Engineer: The target is a GrpB family protein from Priestia, and the binder is a nanobody.
Target sequence: MLGLERGLVKLEPYNDKWSKLFDEERELLSSRLKELIIAIEHVGSTSIEGLFAKPIIDIAIGVSSLDVIIKLKEKVKALGYVEVPVSIEGKHVFARYNEKKITHFLHVMIYNQSLWIDQISFRDYLRSDPDAKIEY
Starting nanobody sequence: DVQLVESGGGVVQPGGSLRLSCVASGYTGRFLLMGWYRQAPGKEREKVAHILVFNIIGYADSAKGRFTISRDESKNTVYLQMNSLRPEDTAAYYCRAVTRGPLIDYWGQGTLVTVSS

In silico complex, binder last:
Amino acid sequence: MLGLERGLVKLEPYNDKWSKLFDEERELLSSRLKELIIAIEHVGSTSIEGLFAKPIIDIAIGVSSLDVIIKLKEKVKALGYVEVPVSIEGKHVFARYNEKKITHFLHVMIYNQSLWIDQISFRDYLRSDPDAKIEY
Amino acid sequence: DVQLVESGGGVVQPGGSLRLSCVASGYTGRFLLMGWYRQAPGKEREKVAHILVFNIIGYADSAKGRFTISRDESKNTVYLQMNSLRPEDTAAYYCRAVTRGPLIDYWGQGTLVTVSS
Repeated sequence: MLGLERGLVKLEPYNDKWSKLFDEERELLSSRLKELIIAIEHVGSTSIEGLFAKPIIDIAIGVSSLDVIIKLKEKVKALGYVEVPVSIEGKHVFARYNEKKITHFLHVMIYNQSLWIDQISFRDYLRSDPDAKIEY
Repeated sequence: DVQLVESGGGVVQPGGSLRLSCVASGYTGRFLLMGWYRQAPGKEREKVAHILVFNIIGYADSAKGRFTISRDESKNTVYLQMNSLRPEDTAAYYCRAVTRGPLIDYWGQGTLVTVSS
């Protein structure tokens, strides 16, 4: 089951279906965003096999420049994503809902800059060391 | 080349405090992880505390409530404030740092902490 109501904290055991749910959204995003994106990566706790996680698919999207983000906003809005305010310069976050539950987050940032490298390196570290503890 | 140098170890009475420091040199970027591990005689090395990117901090159960990890990014330095020390905290304490893209692990030479009555 995917989705968590806003304001709730509920961790679930790793669900093998999360990888498939990511792949489905990746296909949708790739087809609709096409040349606007450089990379799409499964990130966050649902991307780490064996880790308890909020049942929300976090997706990192790498783009070439800030100008691309402006065009991307309109396209993801058409897919049901709503921008979520964040205080991190250079990062744009969008949430997709099913009724009252958030099911997906998009984290849009410039490809291969510091924020991207942090995100991917963090995921890769957690995949290589599944015993690492994460405080939410 | 990256080097990690620990300091601040020593001999202290139970209930006392120590502050460990680890200075990283030879690397100008930001580390994915900086942390502290320890190894008591006859035991395997264990995590004590770490700081990851996004300011994510983790503690071993044995350290929670007594130890505080912090970082000064401008000096590439990580600290471990150890309060309410117990004899079972006696160990060699090692600094660890992991780079980002690629992930490369570095370890310090260790600093000895002895808690004895």

Analyst: Every structure and every outcome we discuss here is a computer prediction; none of it has been measured.

Engineer: The starting sequence is our first working design. Trial 1 makes a double substitution in CDR1, R30K/L32P. How does it fare?

Analyst: It is expected to be a weaker binder than the working design, so neither change is kept. In the starting model, the binder's R30 forms a salt bridge with the target's D118, and L32 sits against S121, F122 and Y125 on the same target helix. With both residues replaced, the model no longer places either one with confidence. Lysine keeps the positive charge, whereas proline is a smaller, rigid side chain that restricts the backbone, so L32P may be the more disruptive half. That is only an inference, because the two changes are tested together.

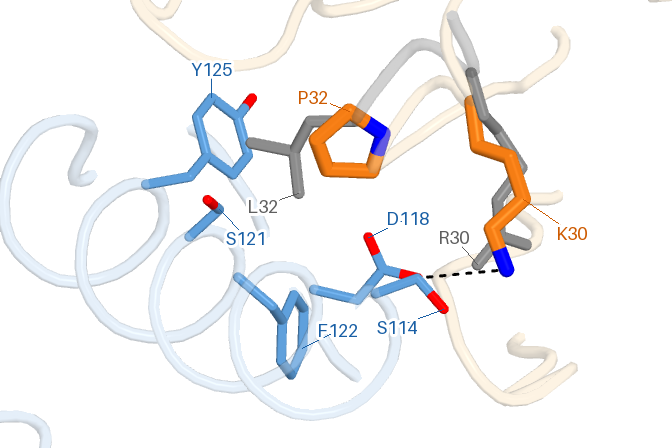
Close-up of R30K/L32P, with the old side chains in gray, the new ones in orange and the target's S114, D118, S121, F122 and Y125 in blue. Each close-up shows one of several predicted models, with close polar atoms joined by dashes; the text follows the consensus of the predictions, so the two can differ.

Engineer: Trial 2 moves to CDR3 and makes one substitution, R100S. What does the model say?

Analyst: The variant scores below the working design, and R100 stays. This arginine has a busy role: its side chain hydrogen-bonds to S114, both to the backbone and to the side chain, lies against I117 and D118, and forms a salt bridge with D118. Serine is short and uncharged, so it cannot replace that salt bridge, which probably accounts for at least part of the loss. The model gives no reliable placement for S100 here.

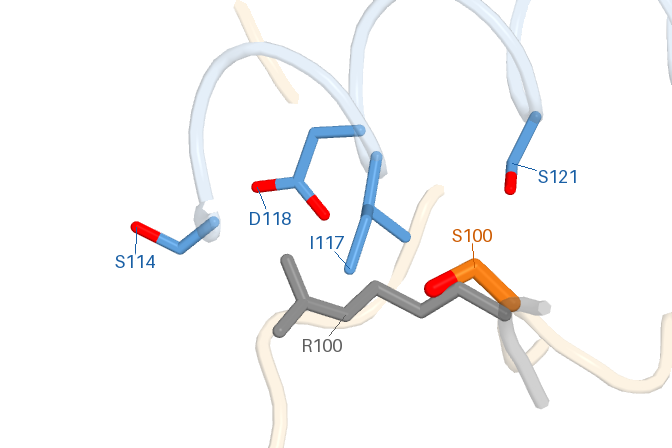
Close-up of R100S with the target's S114, I117, D118 and S121.

Engineer: Trial 3 is in CDR2, where G58E puts a charged side chain in place of a glycine. Better or worse?

Analyst: Better: the modelled interface improves, and E58 is carried forward. G58 has no steady contact with the target, while E58 reaches the target's E135 and rests against it. On charge alone that is an awkward pairing, since both residues are negative. Elsewhere, the binder's R100 gains a contact with S121. The extra reach of glutamate may outweigh the repulsion, but the contacts do not fully explain the gain.

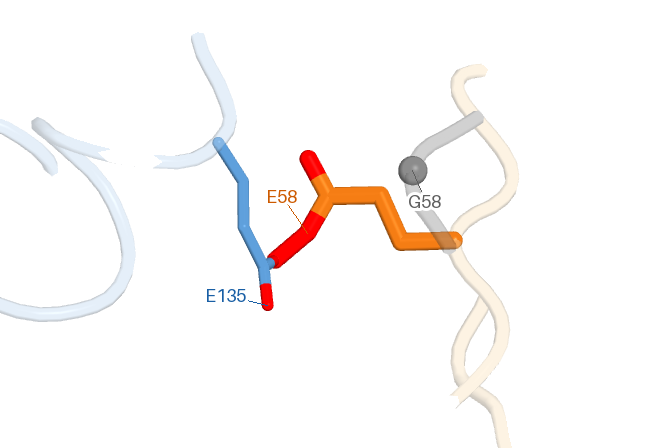
Close-up of G58E beside the target's E135.

Engineer: With E58 in the working design, trial 4 returns to CDR1 and tests L32F, a larger hydrophobic side chain. What happens?

Analyst: The substitution is expected to hurt badly, and L32 remains. Leucine there touches S121, F122 and Y125, two of them aromatic, so another aromatic ring might look like a natural partner. Yet the model finds no dependable position for F32. Since phenylalanine is also hydrophobic, its greater bulk is the likelier problem.

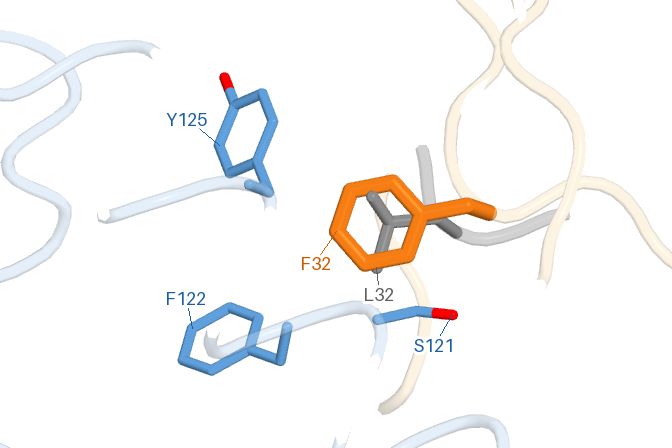
Close-up of L32F with the target's S121, F122 and Y125.

Engineer: Trial 5 pairs a CDR2 change with a CDR3 change, I56L/R100L. Where does that land?

Analyst: Far below the working design, so both originals are kept. I56 lies against F122, and R100 has its hydrogen bonds to S114, its salt bridge with D118 and contacts with I117 and S121. Leucine at 100 has no charge and no polar group with which to keep the salt bridge or those hydrogen bonds. I56L is a much milder exchange, one aliphatic side chain for another of the same size. Suspicion therefore falls on R100L, though this trial cannot separate the two.

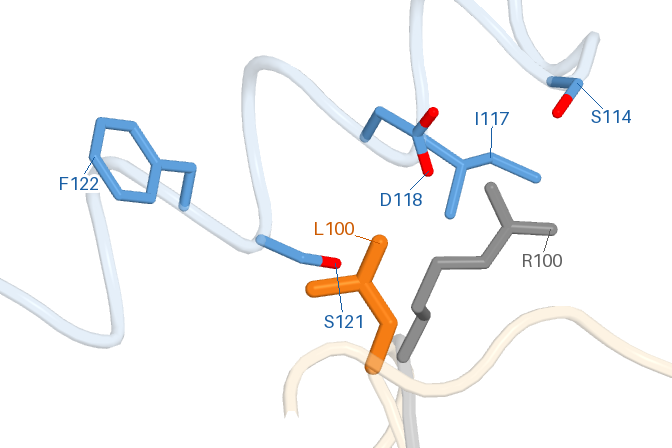
Close-up of R100L, laid onto the earlier design's pose, with the target's S114, I117, D118, S121 and F122.

Engineer: Trial 6 puts two lysines into CDR2, V53K/E58K. Does the added positive charge matter?

Analyst: By the model, this version is much less likely to bind, and V53 and E58 both stay. V53 touches D118 and F122, while E58 rests against E135. Lysine is opposite in charge to both acidic target residues, so simple electrostatics would favor the pair, but neither lysine is placed with confidence. One plausible cost is at 53, where a compact hydrophobic residue beside F122 gives way to a long charged one. How much each lysine contributes is unknown.

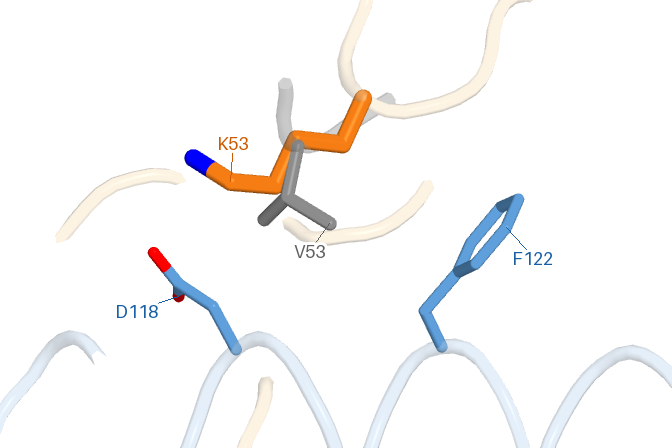
Close-up of V53K with the target's D118 and F122.

Engineer: Trial 7 goes back to position 32 in CDR1 with L32Y, which is aromatic but carries a hydroxyl group. How does it do?

Analyst: The modelled interface deteriorates sharply, and L32 is retained once more. The leucine's contacts with S121, F122 and Y125 are not replaced by anything the model can place reliably. Tyrosine is about as bulky as the phenylalanine of trial 4, and the polar hydroxyl does not rescue it. Together, the two results suggest that this spot has little room for a large ring.

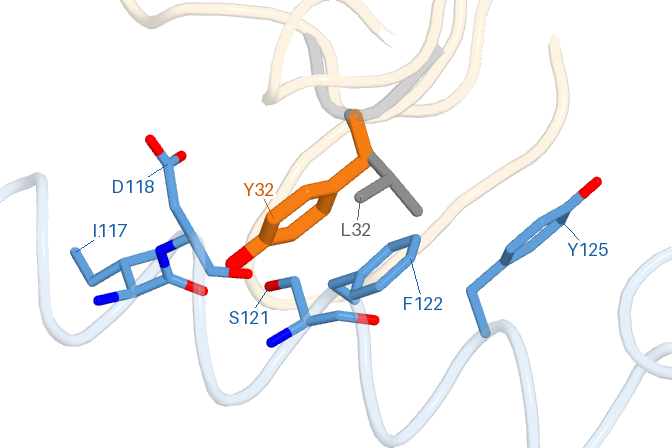
Close-up of L32Y, laid onto the earlier design's pose, with the target's I117, D118, S121, F122 and Y125.

Engineer: Trial 8 is a gentle change in CDR2, L52I. Does the model notice it?

Analyst: Hardly: the variant scores level with the working design, and without a gain L52 is kept. L52 touches F122 and Y125, while I52 holds on to F122 but loses Y125. The neighboring E58 also loses its contact with E135. Both side chains are aliphatic and equal in size, which fits the small effect.

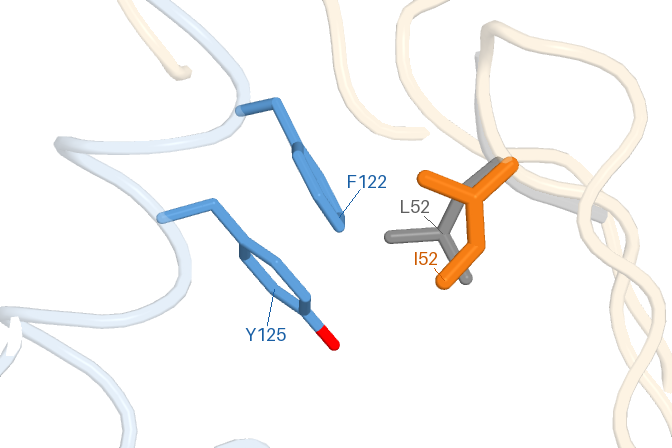
Close-up of L52I with the target's F122 and Y125.

Engineer: Trial 9 combines CDR1 and CDR2, with R30N/V53H. What is the verdict?

Analyst: This pair is expected to be a far weaker binder, and it is dropped. R30 supplies the salt bridge to D118, and V53 touches D118 and F122. Asparagine is polar but uncharged, so it cannot maintain the salt bridge, and histidine is larger and more polar than valine. Either change could be costly, and the trial does not show which one dominates.

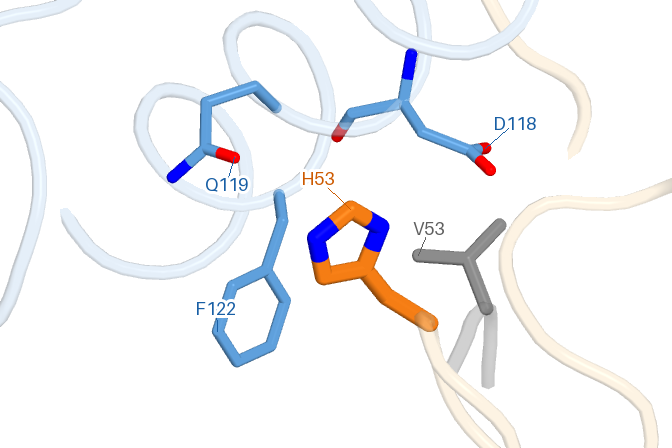
Close-up of V53H with the target's D118, Q119 and F122.

Engineer: Trial 10 is a single CDR2 substitution, F54H, swapping one aromatic ring for another. Is that tolerated?

Analyst: No, it scores far below the working design, so F54 stays. The phenylalanine lies against D118 and F122, and H54 has no trustworthy placement in the model. Histidine is aromatic too, but smaller and more polar, which makes it a poorer match for F122. Aromaticity alone does not seem to be enough here.

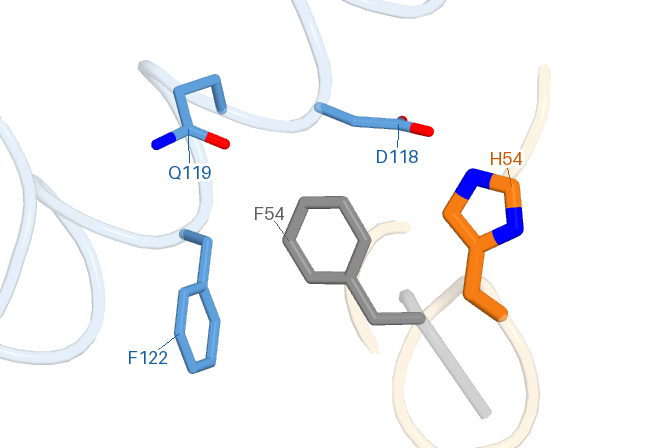
Close-up of F54H, laid onto the earlier design's pose, with the target's D118, Q119 and F122.

Engineer: Trial 11 joins CDR2 and CDR3 in E58F/L103I. How does the model rank it?

Analyst: Much lower, so E58 and L103 are both kept. E58 rests against E135, and L103 touches S121, D124 and Y125. E58F removes a charge and adds a ring, while L103I changes only the shape of an aliphatic side chain. The first is the more drastic exchange, but the loss cannot be assigned to it, and neither new residue is placed with confidence.

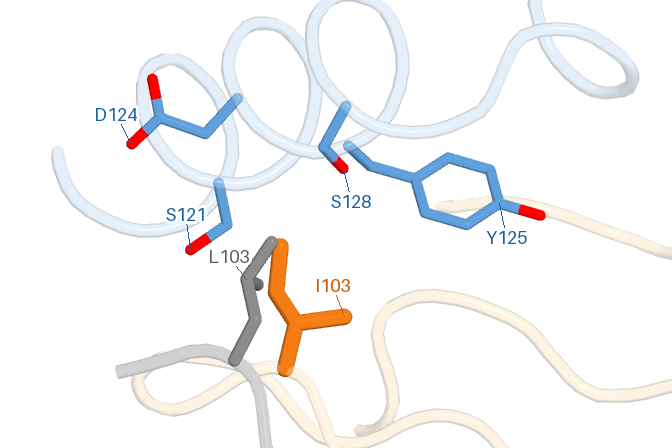
Close-up of L103I with the target's S121, D124, Y125 and S128.

Engineer: Trial 12 revisits position 52 in CDR2, this time with the larger, aromatic L52Y. Does size matter here?

Analyst: It seems to: the variant is more likely to bind, by the model, and Y52 joins E58 in the working design. L52 touches F122 and Y125; Y52 keeps both and adds L126 and I134. Around it, I56 also gains I134, the side chain of E58 hydrogen-bonds to the backbone of K133, and R96 hydrogen-bonds to Y125. There is a price, as K47 loses its salt bridge with E135 and E58 moves off that residue, which also removes the clash of like charges. The larger ring probably helps by covering more of the hydrophobic surface.

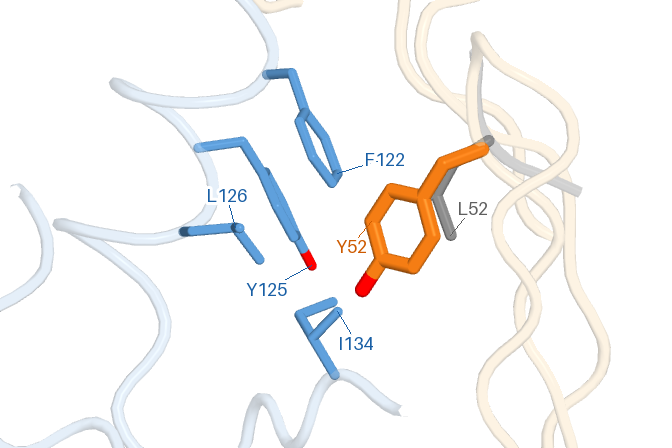
Close-up of L52Y with the target's F122, Y125, L126 and I134.

Engineer: Trial 13 swaps hydrophobic or aromatic residues for small polar ones in CDR1 and CDR2, L33N/Y52S. What follows?

Analyst: A steep drop: the pair is expected to hurt binding considerably, and L33 and Y52 remain. L33 touches Y125, and Y52 spans F122, Y125, L126 and I134. Serine is too small to cover that area, and asparagine brings polarity to a hydrophobic contact. Both losses are plausible causes, and they are not tested apart.

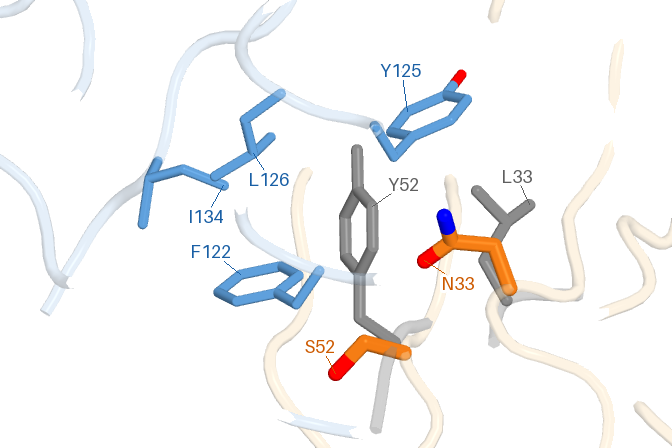
Close-up of L33N/Y52S, laid onto the earlier design's pose, with the target's F122, Y125, L126 and I134.

Engineer: Trial 14 brings R100S back, now paired with a CDR1 change: L32I/R100S. Does the combination behave differently?

Analyst: It does. The pair scores above the working design, and both changes are carried forward. I32 touches D118, S121 and F122, giving up the leucine's contact with Y125. S100 loses the arginine's salt bridge and its bonds to S114, but now hydrogen-bonds to D118 and S121. L103 gains a contact with S121, while R30 loses a hydrogen bond to S114. R100S alone ranks worse in trial 2, but E58 and Y52 are absent there, so the benefit may come from L32I, from the new surroundings or from both.

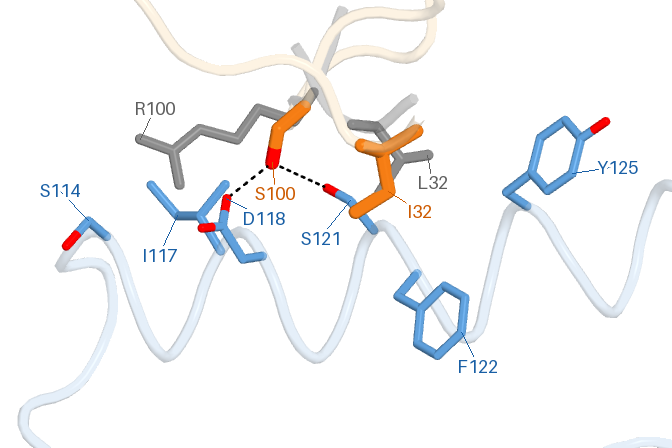
Close-up of L32I/R100S with the target's S114, I117, D118, S121, F122 and Y125.

Engineer: Trial 15 pairs I56Y in CDR2 with D105S in CDR3. What does the model make of it?

Analyst: The interface improves again in the model, and Y56 and S105 enter the working design. I56 touches F122, I134 and Y136; Y56 keeps F122 and Y136 but loses I134. Position 105 has no steady target contact before or after the change. V98, also in CDR3, picks up a contact with Y125. These contacts do not clearly explain the gain, nor do they show which substitution brings it.

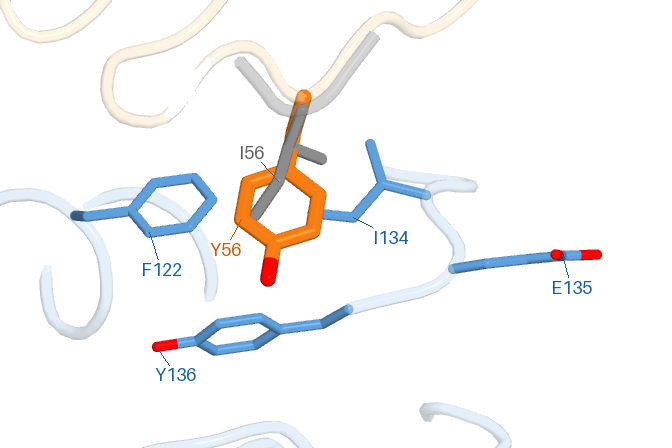
Close-up of I56Y with the target's F122, I134, E135 and Y136.

Engineer: Trial 16 changes both CDR2 tyrosines, Y52D/Y56H. How does that turn out?

Analyst: Binding is predicted to be far weaker, so both tyrosines stay. Y52 covers F122, Y125, L126 and I134, and Y56 touches F122 and Y136. Aspartate is small and negatively charged, a poor substitute for a ring on a largely hydrophobic patch. Histidine keeps a ring but is smaller and more polar. The model places neither with confidence, and the shares of blame remain open.

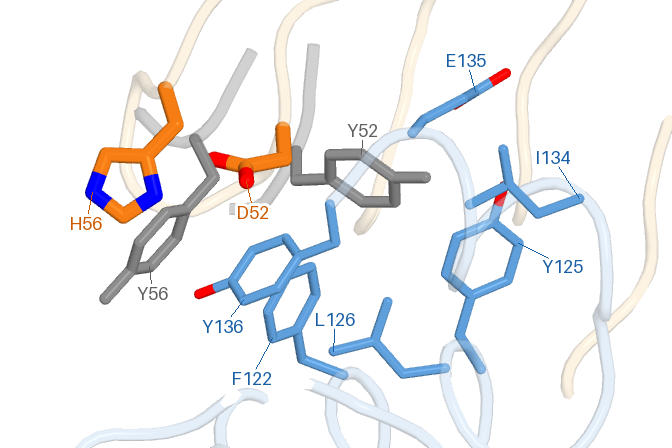
Close-up of Y52D/Y56H with the target's F122, Y125, L126, I134, E135 and Y136.

Engineer: Trial 17 is Y56I, which restores the earlier isoleucine but leaves S105 in place. Does the score move?

Analyst: Not appreciably; the two versions come out about equal, and Y56 is kept. I56 touches F122, I134 and Y136, regaining the I134 contact that Y56 lacks, and V53 gains one with D118. Either side chain appears to suit this spot. That hints that D105S may matter in trial 15, although no contact shows how.

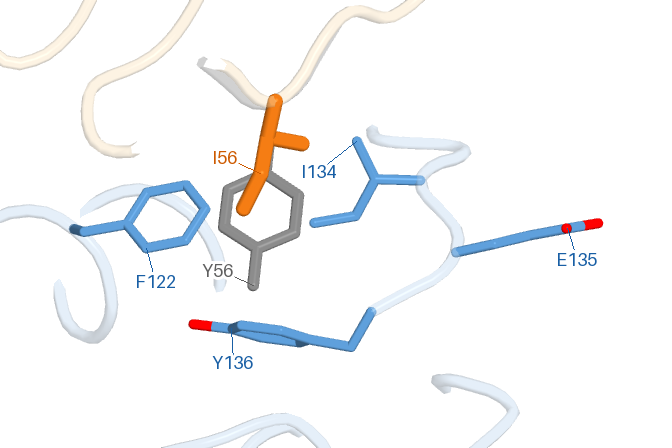
Close-up of Y56I with the target's F122, I134, E135 and Y136.

Engineer: Which design is the overall best, then?

Analyst: It is the working design from trial 15, which carries L32I, L52Y, I56Y, G58E, R100S and D105S. It scores far above the starting nanobody, and its modelled interface is confident.
Final nanobody sequence: DVQLVESGGGVVQPGGSLRLSCVASGYTGRFILMGWYRQAPGKEREKVAHIYVFNYIEYADSAKGRFTISRDESKNTVYLQMNSLRPEDTAAYYCRAVTSGPLISYWGQGTLVTVSS

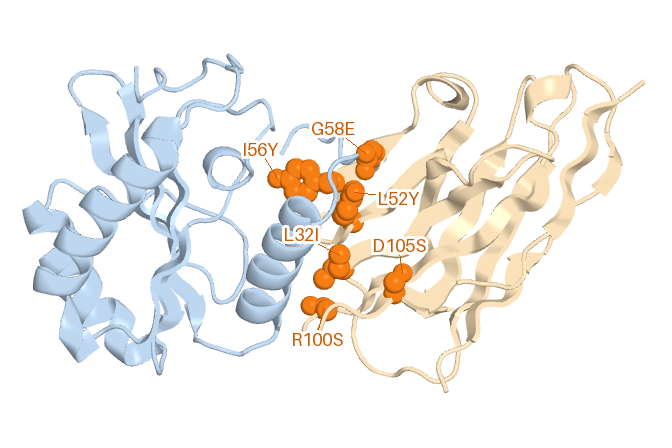
The whole final complex, with the target in pale blue, the binder in pale orange and the side chains that differ from the start as orange spheres.

Engineer: What does this target want from a binder, going by these predictions?

Analyst: The predictions favor a hydrophobic surface laid over F122 and Y125, with polar contacts around D118 at its edge. CDR2 does much of the covering. Position 52 favors a large aromatic residue: tyrosine outranks leucine, isoleucine merely matches leucine, and serine and aspartate appear only in failing pairs. Position 54 favors phenylalanine, since histidine alone is much worse. Position 53 seems to want a compact hydrophobic residue such as valine, though lysine and histidine are tried there only alongside other changes. Position 56 accepts isoleucine or tyrosine about equally.

In CDR1, position 32 favors a mid-sized aliphatic side chain. Phenylalanine and tyrosine each fail there alone, proline fails in a pair, and isoleucine succeeds in one. L33 and, in CDR3, L103 supply further hydrophobic contact with Y125, but their replacements are tested only in pairs. R30 offers a positive charge to D118, and both substitutions there belong to losing pairs.

Position 58 favors glutamate over glycine, and in the final model its side chain hydrogen-bonds to the backbone of K133. Position 100 depends on its surroundings: arginine is preferred early, yet serine is part of a later improvement. The role of position 105 stays unexplained.

The things to avoid, then, are large rings at 32, small or charged residues at 52, and a more polar ring at 54. It is also wise to retest a rejected substitution once its neighbors change, because R100S shows that a verdict can depend on the design around it.